Biochemist: A methionine, the target's very first residue, sits in the binding site beside a surface of strands. The target is a putative anti-sigma regulatory factor, a serine/threonine protein kinase from Pseudobacteroides, and the design is a 66-residue minibinder.

Target sequence: MKTKRFYNVKFASDIGNIRKVINEIICKLNNLYCVDEGFVYDTKVILNELIINAIKHGNNCISDKSVRVSASVINDQYLLFAIQDEGEGCSYNDTASSDYEPDSLNDCCSLLESGRGIVIVKCLCDRFKVNKRGNRVLVLKKIHS

Starting binder: MPKNFSLEEAEAFGDAAYAFGPVIYRLYRESMAKELGRDLSEDEARALFKQYVDAAYDVLDEKRAQ

Computed backbone of the complex, before any changes:
């Protein structure tokens, strides 16, 4: 079984960094695999929502606090993303429990401004987990190429 | 012989196995069956996977001891 980390960057909590980070990840991914446009689009959406959440809700846009983004490939079959902030766990308060699995429309009432991105991420990825503190998220997505 | 993990491999595998254990075990099992050219019994697959996990954590534990 093969695991390869191909991206691991720490950057300041500034929304101006998001596009660069996403473009670097997609560039490296395209060097590894011939991924389809739908997969690339979904991956950009996932990364954008997770990194925005880390900057705005995790670190409260405090530029002294950093976000770490890593990307790995597992067995040439799955992408693993890890996004970590330095916050007190506000990023995923509604989803900090490991038992949070509902994919129902009843969670639509929790799609207030702060929660909408997480529902989108869960729809686009295969697996999603938040640590107990709520400041680190792991996403698993099958590679389509 | 045990898998020889680099630190970066051990960190990535450790994250995946911790968060998504059942998926990672299935992928490991499929990879080993292909490598060995035969199916694995559940007991054999679990024993091999345990050795694989232990090899990754040995690397992670060595880093923390430094």
């Amino acid at each position: 079984m093969k695991t390869k980390r191909f991206y691991n960057v720490k950057f300041a909590s500034d929304i101006g960094n998001i596009r660069k980070v996403i473009n670097e990840i997609i560039c490296k991914l395209n060097n590894l695999y011939c991924v389809d446009e739908g997969f690339v689009y979904d991956t950009k959406v996932i990364l954008n929502e997770l990194i925005i959440n880390a900057i705005k809700h995790g670190n409260n846009c405090i530029s002294d606090k950093s976000v770490r983004v890593s990307a790995s490939v597992i067995n040439d079959q799955y992408l693993l993303f890890a996004i970590q902030d330095e916050g007190e766990g506000c990023s995923y308060n509604d989803t900090a429990s490991s038992d949070y699995e509902p994919d129902s429309l009843n969670d639509c009432c929790s799609l207030l401004e702060s929660g909408r991105g997480i529902v989108i991420v869960k729809c686009l990825c295969d697996r999603f987990k938040v640590n107990k503190r709520g400041n680190r998220v792991l996403v698993l997505k099958k590679i389509h190429s | 012989m045990p898998k020889n993990f680099s630190l970066e491999e051990a960190e990535a595998f450790g994250d995946a196995a911790y968060a998504f254990g059942p998926v990672i075990y299935r992928l490991y099992r499929e990879s080993m069956a292909k490598e060995l050219g035969r199916d694995l019994s559940e007991d054999e697959a679990r024993a091999l996977f345990k050795q694989y996990v232990d090899a990754a954590y040995d690397v992670l534990d060595e880093k923390r001891a430094q």

Structural biologist: The structures and every shift in binding are computed, with no measurement to confirm them.

Biochemist: The binder's loop residue F20 nestles among target L80, R127, F128, K129, L138, V139 and L140. Does F20Y undermine what the parent sequence, our best so far, does well?

Structural biologist: Yes, predicted binding weakens. No reliable pose emerges, but a hydroxyl may be costly to bury in that largely hydrophobic patch.

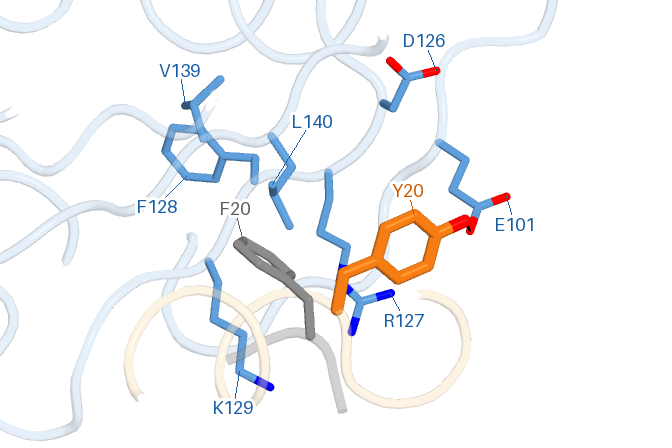
F20Y near target R127, F128, K129 and L140, with the old side chain gray, the new one orange and target residues blue. Each close-up shows one of several predicted models, with close polar atoms joined by dashes; the text goes by what most predictions agree on, which may be fewer bonds.

Biochemist: In binder helix 1, E9 grazes target T3 and Y18 grazes target K129. Is binding diminished with E9D and Y18D?

Structural biologist: No, it is predicted to be enhanced, and both edits enter the parent sequence. D9 lies against target T3 and K4 and hydrogen-bonds to the R5 backbone, while D18 makes no lasting contact. Binder E8 and A12 also settle against target R5. The shorter acid may let the helix fit closer, though neither edit is isolated.

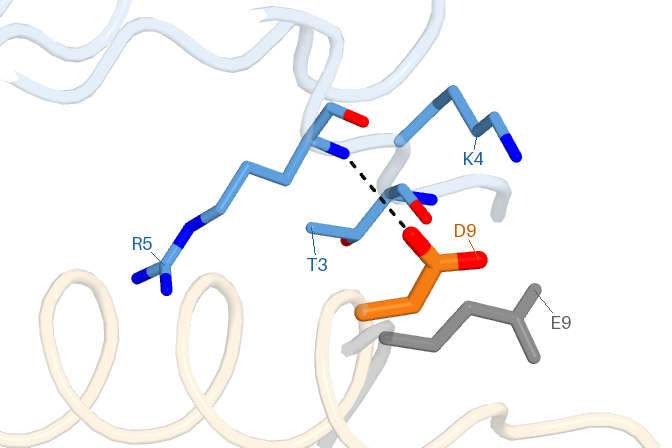
E9D beside target T3, K4 and R5.

Biochemist: Binder E8 forms a salt bridge with target R5 and a hydrogen bond with target N8. Does E8F reduce affinity?

Structural biologist: Yes, sharply, in the prediction. There is no trustworthy pose, but phenylalanine can make neither polar interaction, which probably explains the loss.

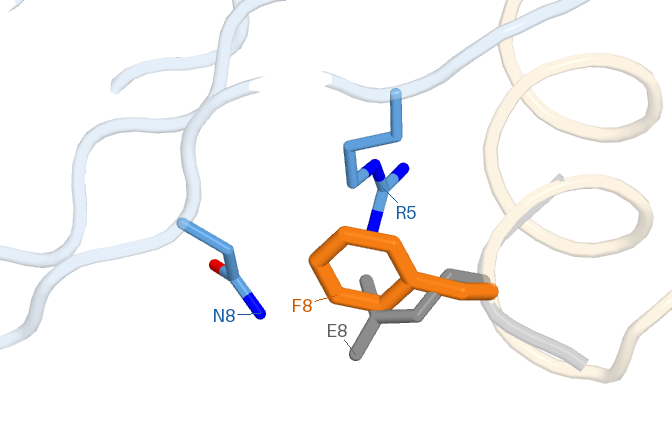
E8F beside target R5 and N8.

Biochemist: In helix 1, F13 touches target M1 and T3, and A19 touches target K129 and L138. Is the variant with F13M and A19I likely to gain or lose affinity?

Structural biologist: It is expected to lose. M13 keeps both partners, and I19 reaches target L80, R127 and L138 through L140, but binder F20 loses target L80. Isoleucine may compete for its neighbour's space, though F13M could contribute.

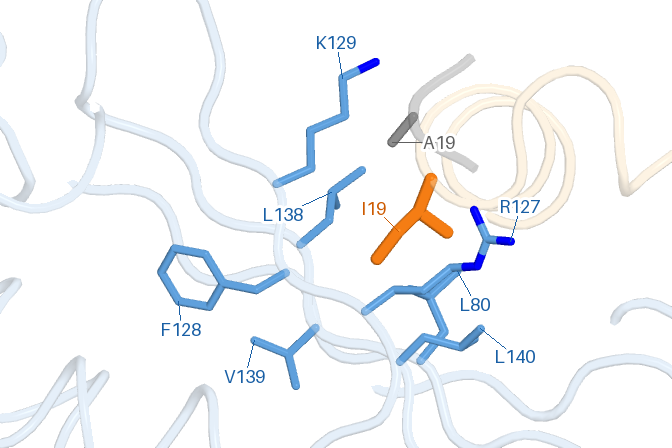
A19I with target L80, R127, L138 and L140.

Biochemist: In helix 2, I24 rests on target I74 and L27 on target Y78. Do I24P and L27A undermine the parent sequence?

Structural biologist: Yes, modelled binding falls steeply, with no dependable pose. Proline may distort the helix, while alanine offers target Y78 little surface.

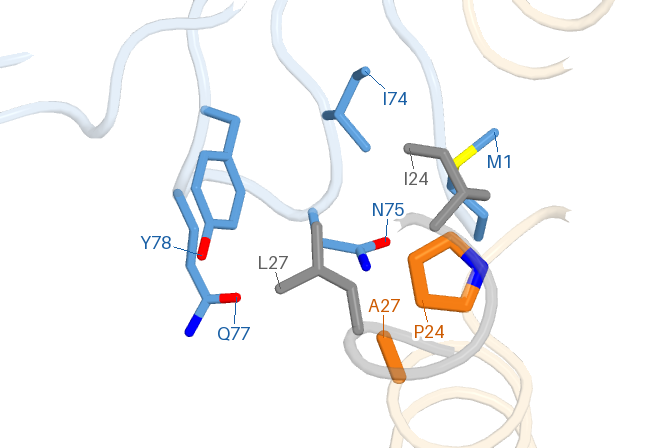
I24P and L27A near target I74 and Y78.

Biochemist: Binder A12 sits against target R5. Is binding diminished in the A12G variant?

Structural biologist: Yes, it is predicted to be. Glycine only brushes target T3, R5, S72 and L80, and binder D9 loses target K4. The methyl probably supplies packing and steadies helix 1.

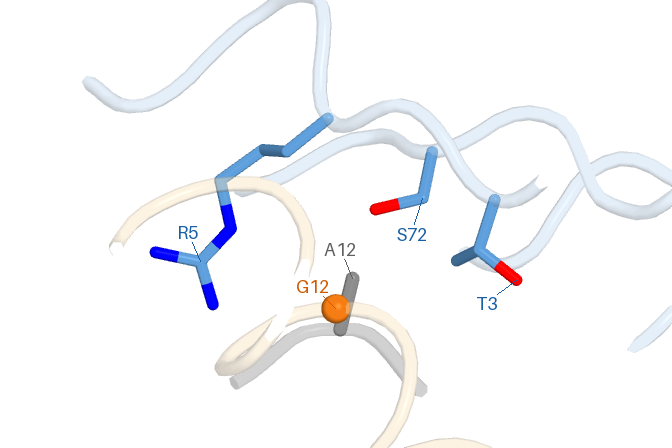
A12G near target T3, R5 and S72.

Biochemist: At that same contact with target R5, does A12R reduce affinity?

Structural biologist: Yes, computed affinity drops greatly. The pose is uncertain, but a long cation would plausibly crowd and repel target R5.

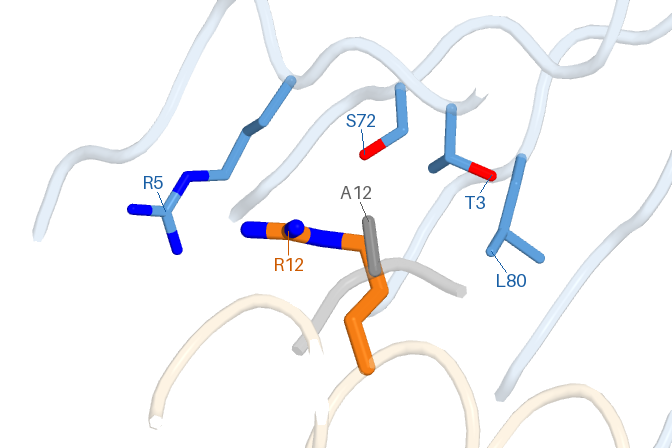
A12R near target T3, R5, S72 and L80.

Biochemist: Y52, in helix 3, touches target M1 and hydrogen-bonds to its backbone. Would Y52L gain or lose affinity?

Structural biologist: A loss is predicted. Leucine hardly reaches target M1, and the missing hydroxyl likely matters too.

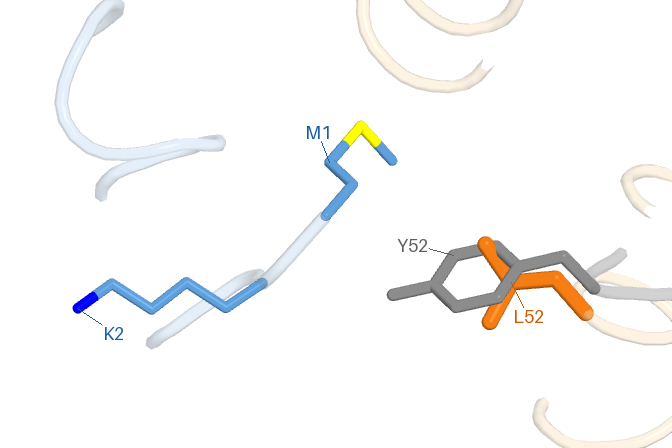
Y52L near target M1 and K2.

Biochemist: P22, early in helix 2, has no stable target contact. Does P22D undermine what the parent sequence does well?

Structural biologist: No, it builds on it, with a large predicted gain, and is carried forward. D22 forms a salt bridge with target R127, and binder V23 gains target Y78. Pairing a charge at the rim of the hydrophobic patch is the likely benefit.

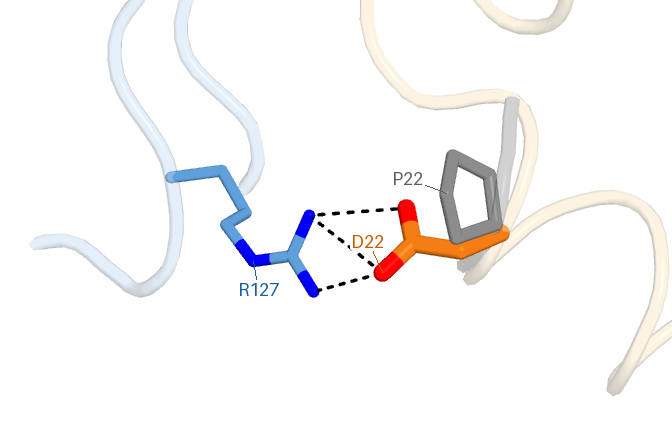
P22D beside target R127.

Biochemist: F20 occupies that patch around target L80 and L140, while Y28 in helix 2 touches target M1. Is binding diminished with F20I and Y28F?

Structural biologist: Yes, severely, the prediction says, and it offers no reliable pose. Branched isoleucine may be a poor substitute for a flat ring, but its effect is inseparable from losing the Y28 hydroxyl.

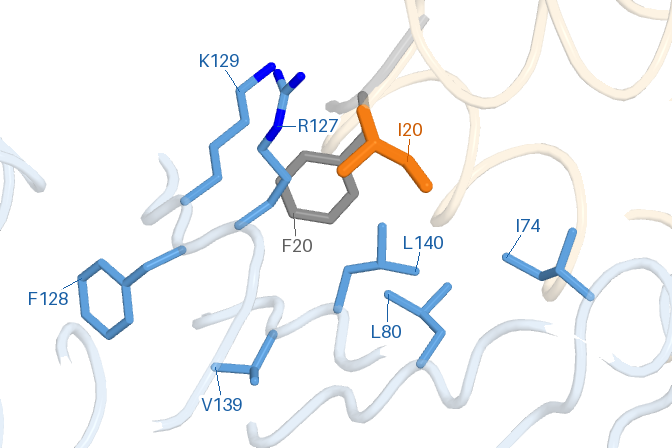
F20I with target L80, R127, F128 and L140.

Biochemist: A19 leans on target K129, and S31 in helix 2 touches target M1 and hydrogen-bonds to its backbone. Do A19D and S31Q reduce affinity?

Structural biologist: Yes, predicted affinity is much lower. D19 meets target K129 and L138 without a salt bridge, Q31 loses the hydrogen bond, and binder E8 loses its polar links to target R5 and N8. Both an unpaired charge and the lost bonds could be responsible.

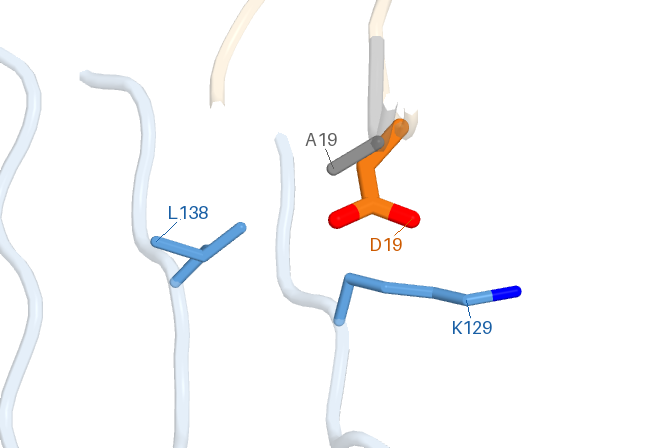
A19D beside target K129 and L138.

Biochemist: I24 contacts target I74, and Y28 target M1. How would you assess I24V with Y28L?

Structural biologist: It is expected to lose affinity. L28 keeps target M1, but V24 leaves target I74, and binder E8 again loses its polar links. Valine may simply be too short.

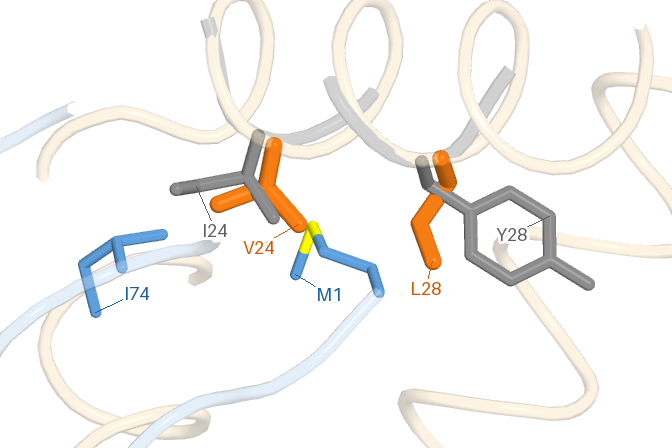
I24V and Y28L near target M1 and I74.

Biochemist: F13 covers target M1 and T3, and S31 bonds to the target's M1 backbone. Do F13L and S31V undermine the parent sequence?

Structural biologist: No, predicted binding keeps pace, though the edits are not adopted. L13 keeps target T3, and V31 touches target M1 without the hydrogen bond. Added packing, of binder A19 on target L138 and binder Y52 on target M1, may compensate.

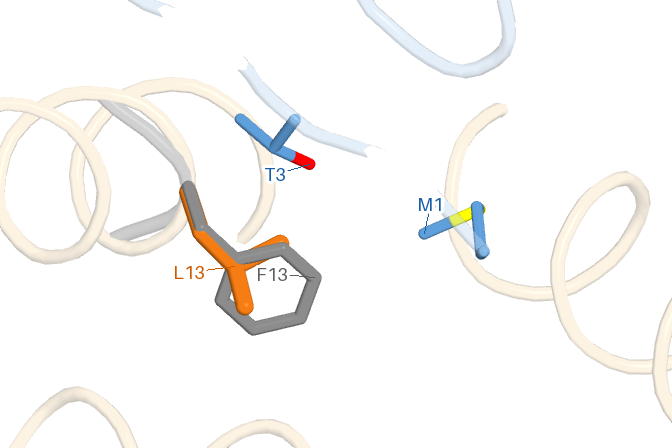
F13L beside target M1 and T3.

Biochemist: A16, in helix 1, skims target I74 and L80. Is binding diminished when A16T accompanies S31Y, which again replaces the serine bonded to target M1?

Structural biologist: Yes, greatly, as modelled. T16 meets target I74 while binder I24 loses it, and Y31 touches target M1 without the hydrogen bond. Added bulk at either position may unseat the helices.

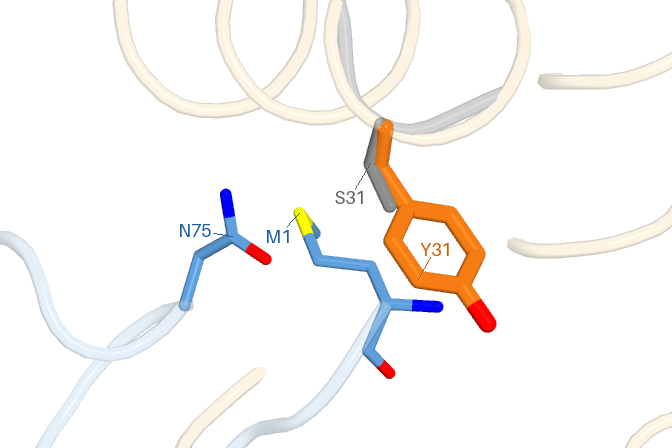
S31Y near target M1 and N75.

Biochemist: E11, in helix 1, makes a salt bridge with target R5, and F20 fills its hydrophobic patch. Does combining E11R with F20Y reduce affinity?

Structural biologist: Yes, by a wide computed margin. R11 loses the bridge and presumably repels target R5. Y20 hydrogen-bonds to the backbone of target K129 and L138, but tyrosine alone fares poorly in the starting design, so both edits may cost something.

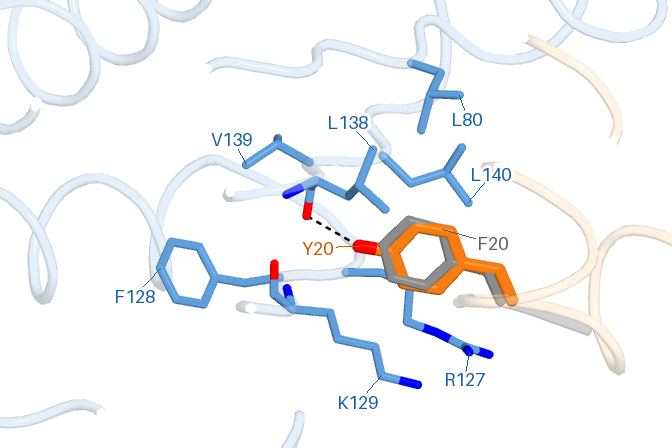
F20Y with target L80, K129, L138 and L140.

Biochemist: A19 touches target K129, as does F20 within its patch. Are A19Y and F20W likely to gain or lose affinity?

Structural biologist: A heavy loss is predicted. Yet both keep their partners, with Y19 adding target L138 and W20 adding target V139. The contacts don't explain it; strain from two larger rings is one possibility.

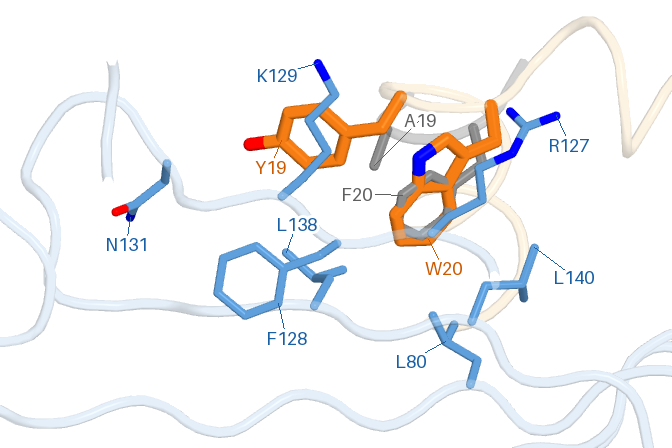
A19Y and F20W with target R127, K129, L138 and L140.

Biochemist: Binder P2, in a loop, has no regular target partner, while E8 engages target R5 and N8. Do P2I and E8D undermine the parent sequence?

Structural biologist: No, modelled binding holds level, and the parent sequence stays. I2 remains free of the target, and D8 keeps the salt bridge to target R5, although target N8 is released and binder D15 loses its own bridge to that arginine. Charge seems more important than length at position 8.

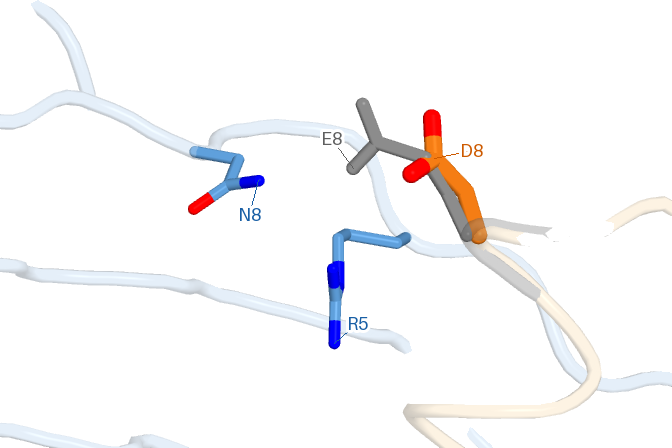
E8D beside target R5 and N8.

Biochemist: Neither G14 in helix 1 nor Y57 in helix 3 consistently touches the target. Is binding diminished with G14L and Y57R?

Structural biologist: No, predicted binding is enhanced, and both edits are kept. Neither new residue engages the target; binder A16 gains target L80, and binder R26 loses its hydrogen bond to target Y78. The contacts explain little, though replacing glycine may stiffen helix 1.

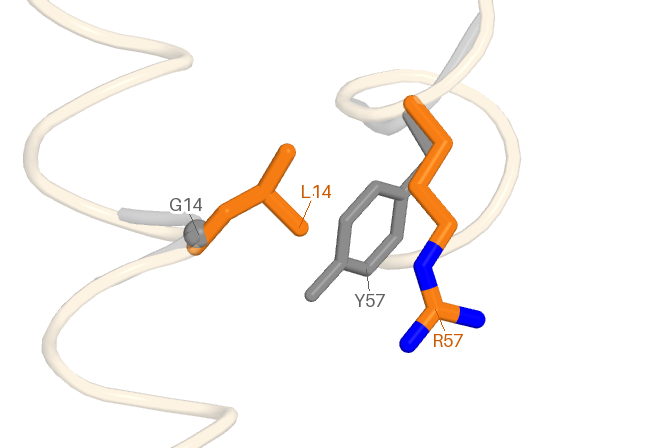
G14L and Y57R, with no target residue close enough to draw.

Biochemist: A12 rests on target R5, and A16 now on target L80. Do A12Q and A16S reduce affinity?

Structural biologist: Yes, the predicted drop is large. Q12 hydrogen-bonds to target R5 and S72, but S16 only grazes target L80, and binder D9 loses its packing against target T3 and K4. Glutamine may prop the helix away, and serine may suit a leucine neighbour poorly.

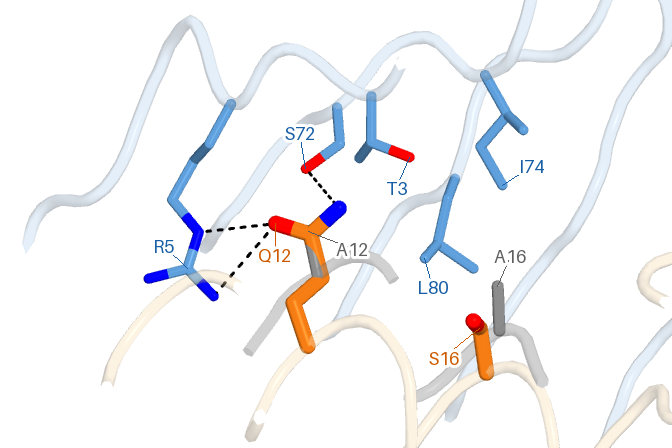
A12Q and A16S near target R5, S72 and L80.

Biochemist: Which design comes out best overall?

Structural biologist: The one carrying E9D, G14L, Y18D, P22D and Y57R, which is predicted to bind far better than the start.

Its sequence: MPKNFSLEDAEAFLDAADAFGDVIYRLYRESMAKELGRDLSEDEARALFKQYVDAARDVLDEKRAQ

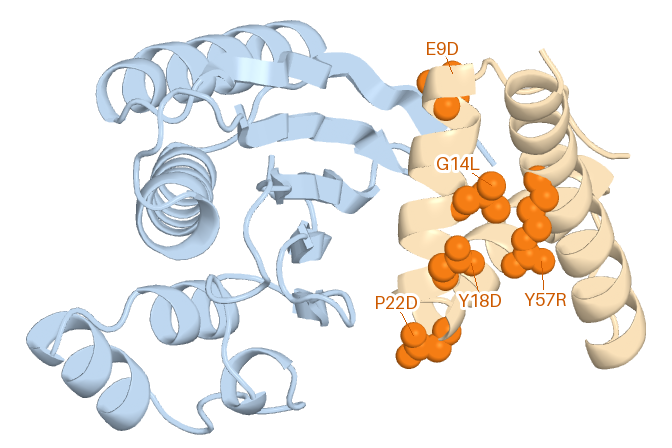
The whole final complex, with the target pale blue, the binder pale orange and side chains that differ from the start as orange spheres.

Biochemist: So what does this target want from a binder?

Structural biologist: The predictions favor a hydrophobic centre flanked by acids. Binder F20 fills the central patch, with V23, I24 and L27 covering target L140, I74 and Y78. Acids at binder positions 8, 11 and 15 pair with target R5, and D15 also with target R136. Binder D9 bonds to the target's R5 backbone, and D22, the clearest single gain, pairs with target R127.

They also favor alanine at binder positions 12, 16 and 19, and tyrosine at 52 for the target's M1 backbone. Binder F13, Y28 and S31 surround that methionine, though leucine at 13 with valine at 31 is tolerated. The pair L14 and R57 seems to help indirectly.

They argue against positive charge near target R5, glycine at binder position 12, replacing F20 and, on the evidence of paired edits, trimming helix 2's hydrophobic side chains, putting proline at 24 or enlarging those close-fitting alanines, even where extra bulk adds contacts.